A surface that mixes greasy side chains, polar groups and the exposed backbone of a strand poses a double problem: a binder has to cover the hydrocarbon while supplying hydrogen-bond partners wherever it displaces water. The site considered here, on the GGDEF domain of the Escherichia coli diguanylate cyclase DgcP, is such a surface, and the binder is a nanobody. Every structure and every effect on binding described here is predicted by computer, not measured.

Target sequence: HKIMIAFIDLDNFKLINDRFGHNSGDLFLIQVGERLNTLQQNGEVIGRLGGDEFLVVSLNNENADISSLRERIQQQIRGEYHLGDVDLYYPGASLGIVEVDPETTDADSALHAADIAMYQEKKHKQKTPFVAHP

Starting nanobody: QVQLVESGGGVVQPGRSLRLSCAASGFTLRGLEQGWYRQAPGKQRELVASIDIYGDTANYADSVKGRFTISRDNSKNTMYLQMNSLKPEDTAVYYCAKREPLGGLLVTYWGQGTQVTVSS

This is the structural model for those sequences.
Amino acid sequence: HKIMIAFIDLDNFKLINDRFGHNSGDLFLIQVGERLNTLQQNGEVIGRLGGDEFLVVSLNNENADISSLRERIQQQIRGEYHLGDVDLYYPGASLGIVEVDPETTDADSALHAADIAMYQEKKHKQKTPFVAHP
Amino acid sequence: QVQLVESGGGVVQPGRSLRLSCAASGFTLRGLEQGWYRQAPGKQRELVASIDIYGDTANYADSVKGRFTISRDNSKNTMYLQMNSLKPEDTAVYYCAKREPLGGLLVTYWGQGTQVTVSS
């Protein structure tokens, strides 16, 4: 059966570090990791690739699609984060998600495809004007 | 660096008035969403009054409508809460807060708080 691989890049992580310091950035990453770990209850495997990049592998999901996994990941990441004297509402990450056949695709090729998909999502977001507070 | 400092709290008798001030530094208050919150002992922090990002519309908690007035003076970079007809149930630590976008993020800055105690 096919698997899904999600490559996660935390938008604006450098901005969090630059504005609030690396201790606040570390608190943010810890909270993201804790939120993503809730996905393990559904059999997903969570990894951290370093810095502000995470990986989610979803195995053997009958009738699942990329949009379903995307929403589940974003629901975990989106929300309020507490960074000491400030609170931060984080609207979500850039995700590159691909479906691969493990019999015909090795791990490096799968990660590369997910990275390309994530890069295209980041490019699309850069074209969107900054949204004023709702 | 962004900083909010509350002042004007104290101990007053019921029916009296206080005026709280929130001095802002490191940014301009004009055009930013901001408000006053309070936290009574053993209770969660609650919104008291807010001004929208356009500065034209004030909103108030039902418990303070008609008694409290939020305002701001952009020349002094200061927000105020005029509290009239104070009641013992208004006793709390009062915080000012400001919300602003930072890139695609929404950040809330909190002041350190000023104590208001209403007792006979």

Numbering runs sequentially along each chain, without an antibody scheme. The starting design, the first running best, works mainly through CDR3. Its L105 nestles among target N12, I16, L88 and Y90, while its L102, V107 and Y109 gather around target F20. Binder L106 and T108 form backbone hydrogen bonds with the target strand at Y89 and D87.

What does P101->L/G103->D do in CDR3? The design ranks about the same and is not kept. Position 101 trades packing against target F130 for a brush with H133, while D103 gains a backbone hydrogen bond to target N12 and rests on L15. Binder L32 picks up target H133, but L102 loses target F20, and L105 loses target N12 and L88. Gains and losses may cancel.

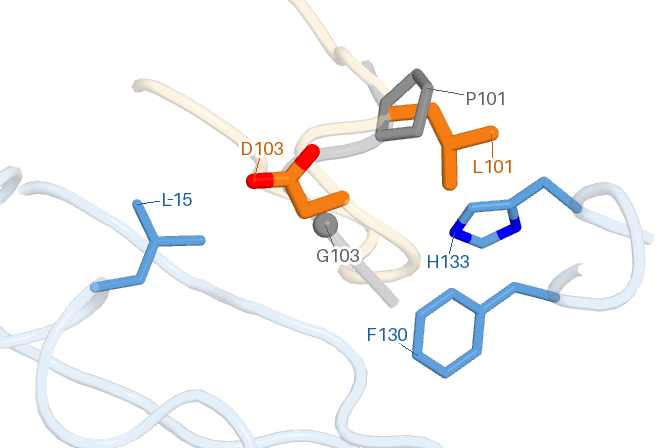
P101->L/G103->D near target L15, F130 and H133, with old side chains gray, new ones orange and target residues blue. Throughout, dashed lines are the polar contacts of just the one model drawn; a bond that most other predictions lack is treated as absent in the text.

How does P101->T/T108->H, also in CDR3, fare? Computed binding goes down. Before, P101 lies against target F130 and T108 pairs with the backbone of target D87; afterward, the binder cannot be placed reliably. Proline restrains a loop and threonine suits an extended strand, so either loss could unsettle CDR3.

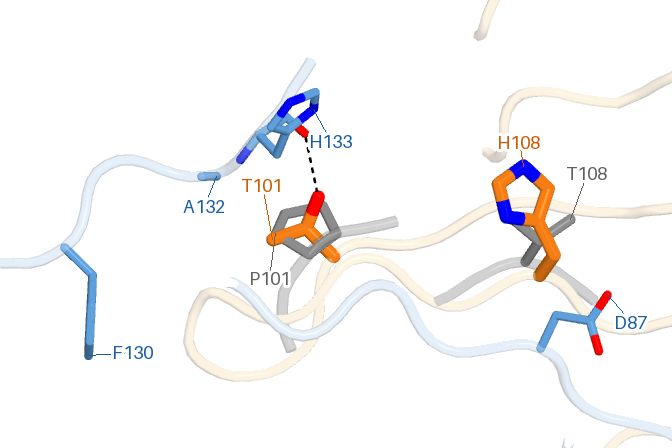
P101->T/T108->H beside target D87, F130 and H133.

What follows from L102->I/L106->N? This is a poorer predicted binder, with no dependable docking arrangement. In the running best, L102 covers target L15, R19 and F20, while L106 pairs with the backbone of target Y89 and leans on H133. Isoleucine branches closer to the backbone and asparagine is polar, so either might spoil this packing.

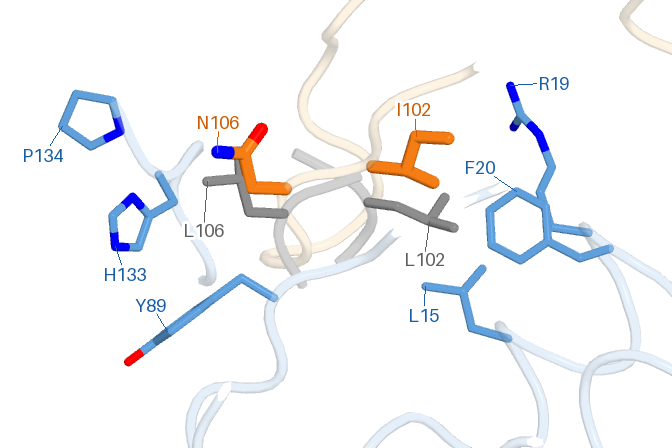
L102->I/L106->N with target L15, R19, F20, Y89 and H133.

And G103->T alone? It ranks worse. The glycine only grazes target L15 and F130, and the threonine's contacts are uncertain. Since aspartate is tolerated here alongside P101->L, simple lack of room is an incomplete explanation; a branched side chain may be awkward in this version of the loop.

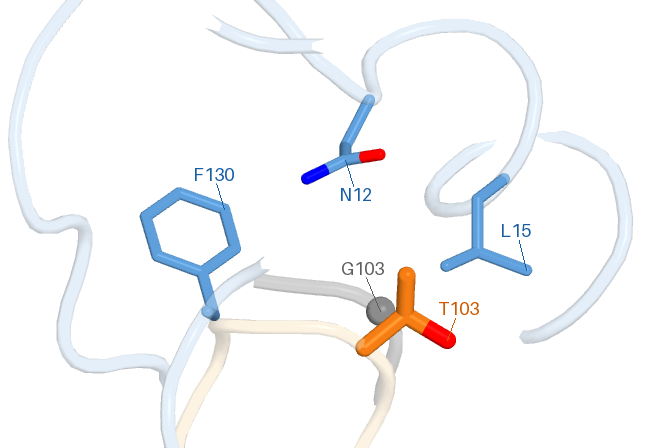
G103->T near target N12, L15 and F130.

What about I53->L/R99->I, in CDR2 and CDR3? Computed binding goes down, and the complex becomes ill-defined. Binder I53 has no consistent target contact to begin with, and R99 merely brushes target H133, so the contacts do not explain the result.

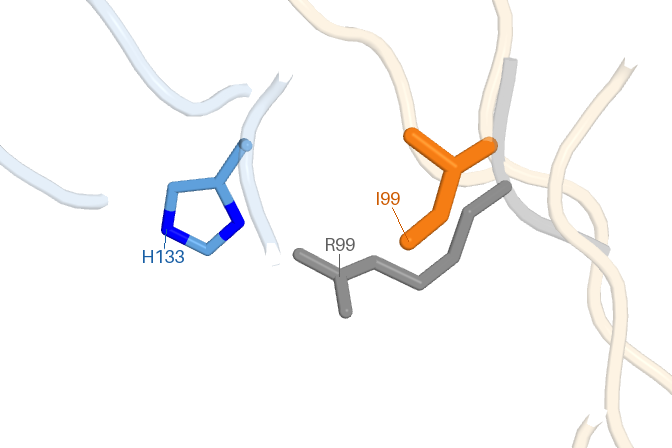
R99->I beside target H133.

How does CDR3 respond to E100->I/Y109->E? The design ranks worse and has no trustworthy placement. It gives up the E100 salt bridge to target R19, along with a tyrosine that hydrogen-bonds to R19 and lies against target F20 and V86. A carboxylate is probably a poor substitute for an aromatic ring beside those nonpolar residues, though either replacement could be responsible.

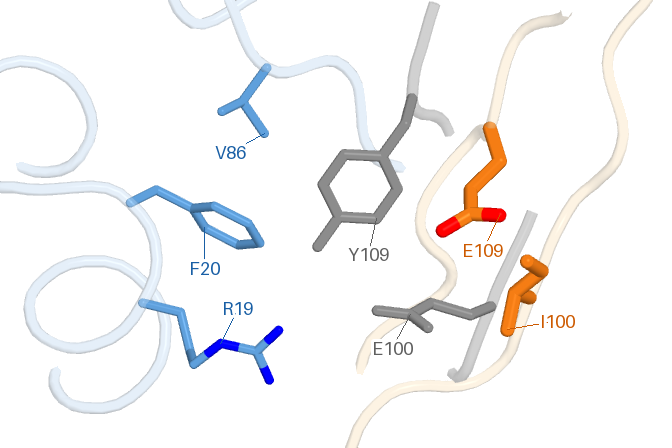
E100->I/Y109->E with target R19, F20 and V86.

What is the effect of R99->Y/L105->I? The result is a poorer predicted binder whose new contacts are unresolved. The original R99 hardly reaches target H133, whereas L105 fits among target N12, I16, L88 and Y90. Changing the branching could disturb that fit, but the tyrosine's effect cannot be separated out.

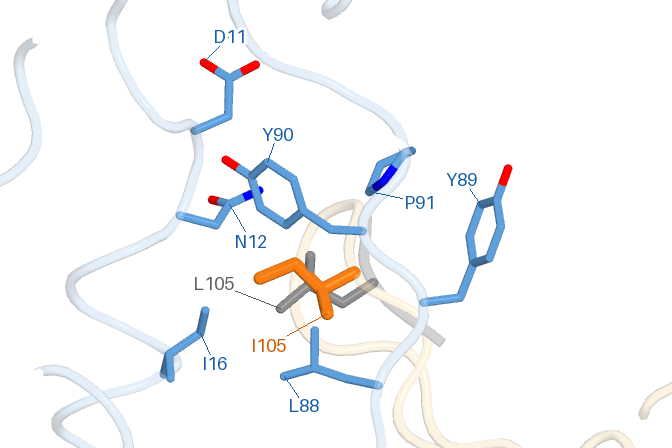
L105->I among target N12, I16, L88 and Y90.

Where does P101->L/L105->W land? It ranks worse, without a reliable bound structure. P101 normally meets target F130, and L105 occupies the hollow between the target's helix and strand. P101->L is tolerated with G103->D, so suspicion leans toward the bulky tryptophan.

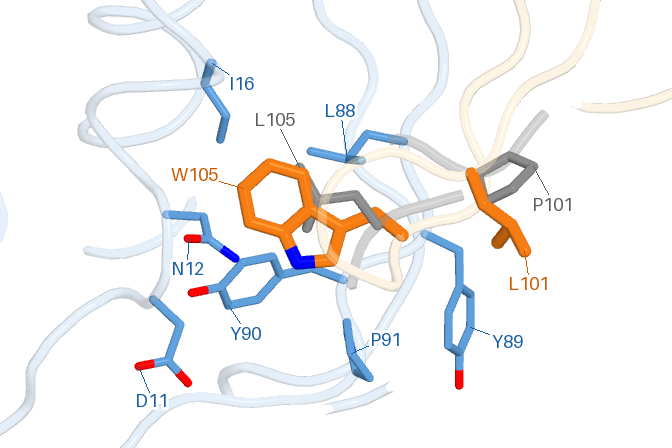
P101->L/L105->W with target N12, I16, L88 and Y90.

What happens with E33->A/L102->W, in CDR1 and CDR3? Computed binding goes down. E33 makes only glancing contact with target H133, but L102 sits on target L15, R19 and F20. An indole may be too large for that helical patch, although the paired replacement and uncertain new placement leave this open.

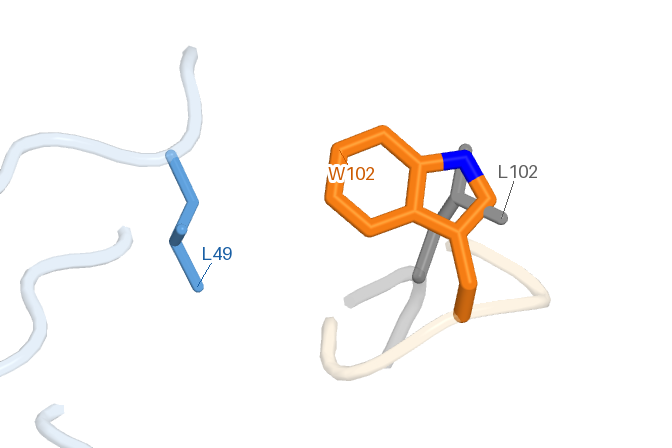
L102->W with target L49, the old binder laid onto the new pose.

How do the neighboring replacements G104->Y/L105->V perform? They make a poorer predicted binder with no settled orientation. G104 skims target N12, P91 and F130, so a large ring there might crowd the loop, while valine would reach less far toward target I16 than leucine does.

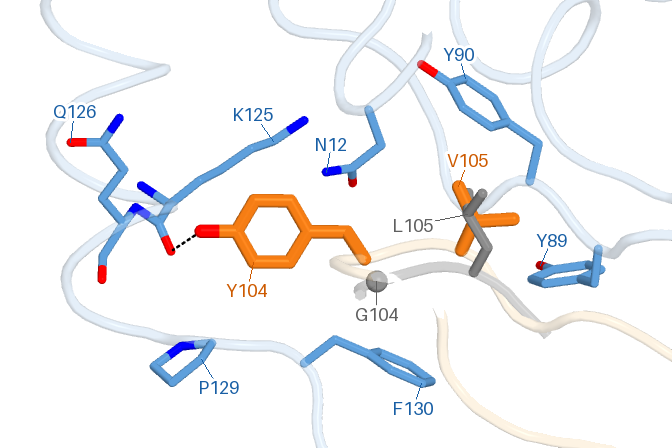
G104->Y/L105->V near target N12, Y89, Y90 and F130.

Does E33->L/R99->H change anything? Yes, the design ranks worse. Both original residues lie at the fringe, just reaching target H133, and the new contacts cannot be assigned. Removing their charges may affect the nanobody's own loops, but the interface offers no clear reason.

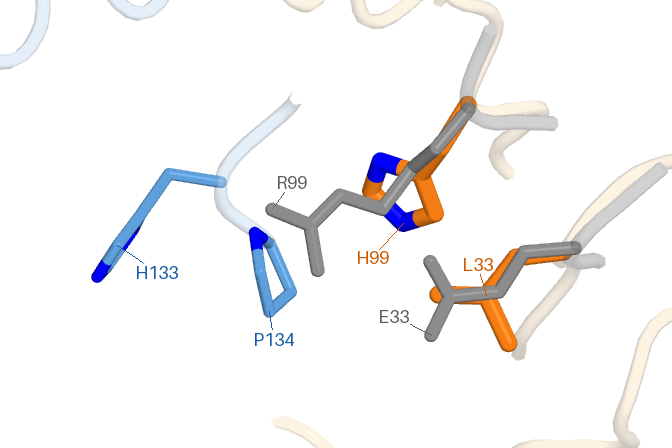
E33->L/R99->H beside target H133 and P134.

What comes of G103->P/G104->D? Computed binding goes down, and no convincing complex emerges. The glycines lightly touch the target around N12, L15, P91 and F130. Glycine allows backbone angles that proline forbids, so the loop may lose a shape it needs.

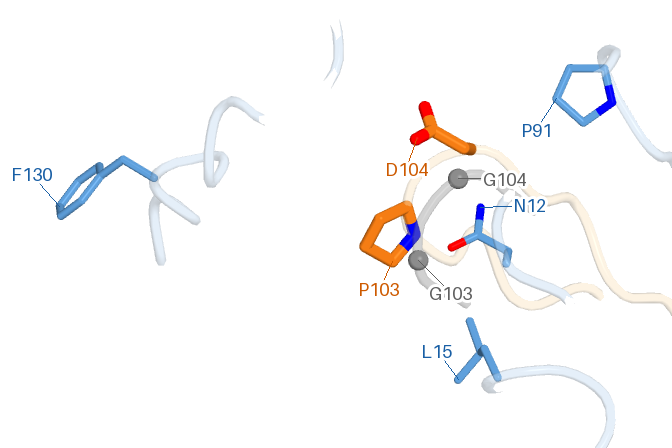
G103->P/G104->D with target N12, L15, P91 and F130.

What does L105->W do by itself? It ranks worse. Leucine's packing against target N12, I16, L88 and Y90 gives way to an uncertain placement. This time the tryptophan alone accounts for the loss, plausibly because its broad, rigid ring does not fit the hollow.

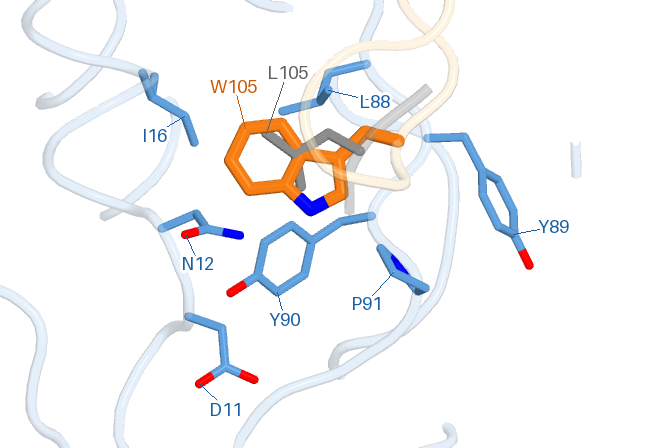
L105->W among target N12, I16, L88 and Y90.

How does G104->D/L106->I compare? It ranks better and becomes the running best. I106 keeps the backbone hydrogen bond to target Y89 and now packs against that residue instead of target H133. D104, like the glycine, only skims target N12 and P91, and it no longer reaches F130. Isoleucine's preference for strands may help, but neither replacement is tested alone. Aspartate is evidently acceptable here, which casts suspicion on the proline in G103->P/G104->D.

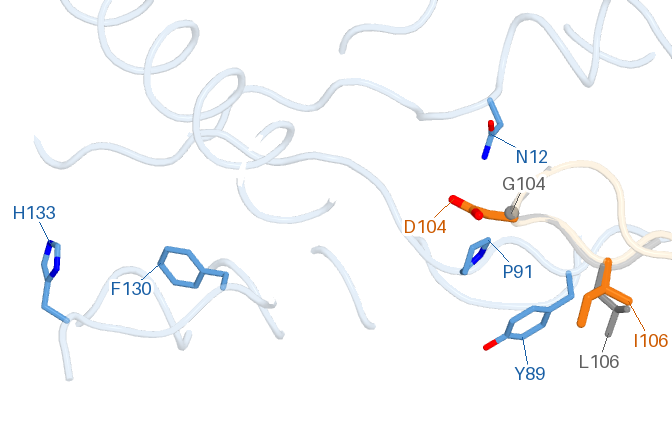
G104->D/L106->I with target N12, Y89, P91, F130 and H133.

On this background, what does L105->V do? Computed binding is essentially unchanged, and leucine stays. Valine retains target N12, L88 and Y90 but falls short of I16, and binder L102 loses target F20. New packing by binder I53, D104 and I106, on target P134, F130 and H133 respectively, may compensate.

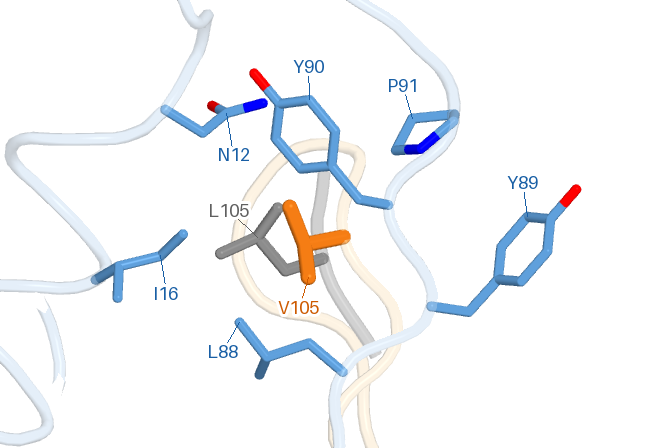
L105->V among target N12, I16, L88 and Y90.

What about T108->H on its own? This design is a poorer predicted binder. Threonine pairs with target D87 backbone to backbone, whereas the histidine version cannot be docked with confidence. Histidine has the same backbone groups, so the likely lesson is that a side chain can matter by holding the backbone in shape.

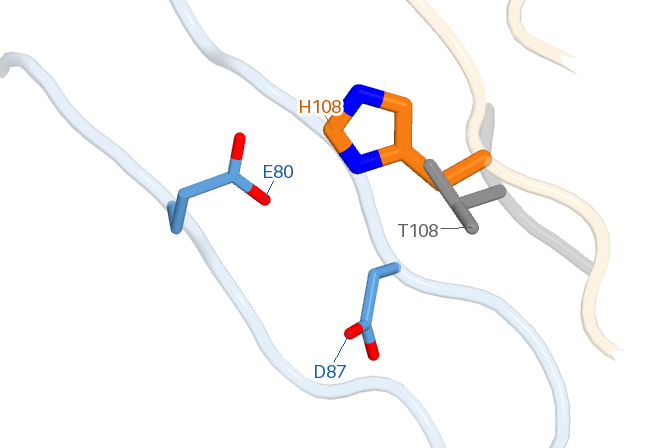
T108->H near target E80 and D87.

How does L105->M fare? Computed binding goes up, and methionine joins the running best. It keeps leucine's contacts with target N12, I16, L88 and Y90 and adds L15. Nearby, binder D104 gains a hydrogen bond to target N12 and packing against P91, while binder I106 meets target H133. A flexible, unbranched hydrophobic chain seems to adapt to the hollow and let its neighbors settle.

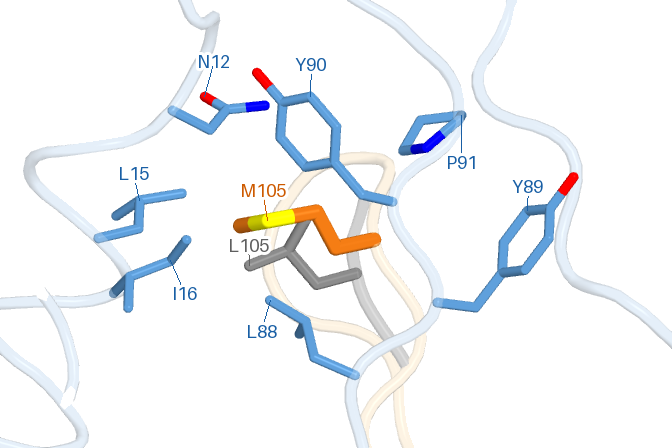
L105->M among target N12, L15, I16, L88 and Y90.

What does M105->E do at the same position? The design ranks far worse and is set aside. Methionine lies against target N12, L15, I16, L88 and Y90, but glutamate yields no credible arrangement. The side chains are similar in length, so the probable cost is stripping water from a charge in mostly nonpolar surroundings.

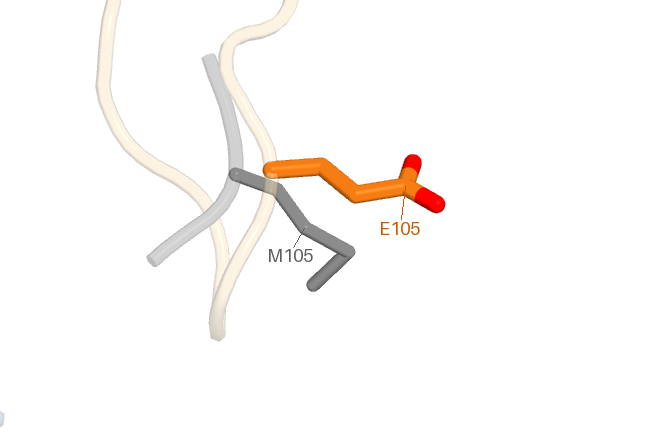
M105->E, the old binder laid onto the new pose, with no target residue close enough to draw.

What results from D56->G/G103->T, in CDR2 and CDR3? It is a slightly better predicted binder, and both replacements are kept. Position 56 has no steady target contact before or after. T103 turns glycine's faint contacts into a hydrogen bond with target N12, although binder M105 loses target L15 and binder I106 loses target H133. G103->T alone ranks worse in the starting design, so its effect may depend on the altered loop or on D56->G.

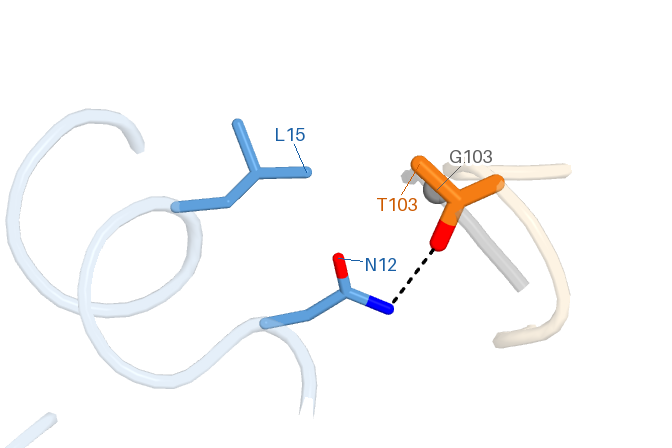
G103->T beside target N12 and L15.

The best design overall carries D56->G/G103->T/G104->D/L105->M/L106->I. It ranks far better than the start, and its interface is predicted with moderate confidence.

Final nanobody: QVQLVESGGGVVQPGRSLRLSCAASGFTLRGLEQGWYRQAPGKQRELVASIDIYGGTANYADSVKGRFTISRDNSKNTMYLQMNSLKPEDTAVYYCAKREPLTDMIVTYWGQGTQVTVSS

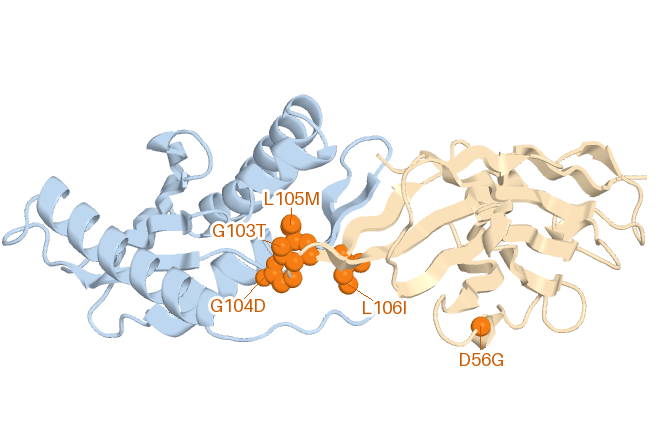
The whole final complex, with the target pale blue, the binder pale orange and side chains that differ from the start as orange spheres.

The predictions favor a CDR3 that combines strand pairing with closely fitted hydrophobic packing. Binder I106, T108 and framework W110 bond to the backbone of target Y89, D87 and D85, and side chains branched near the backbone appear to suit 106 and 108. Binder L102, V107 and Y109 provide nonpolar cover for target F20. At binder 105, facing target I16, L88 and Y90, methionine is preferred, with leucine and valine workable. Small polar residues at binder 103 and 104 can hydrogen-bond to target N12, though their value seems to depend on the surrounding sequence.

The clearest things to avoid, by these predictions, are glutamate or tryptophan at binder 105 and histidine at 108. Evidence from paired replacements also suggests caution with proline at 103, a large ring at 104, and the loss of L102 or Y109.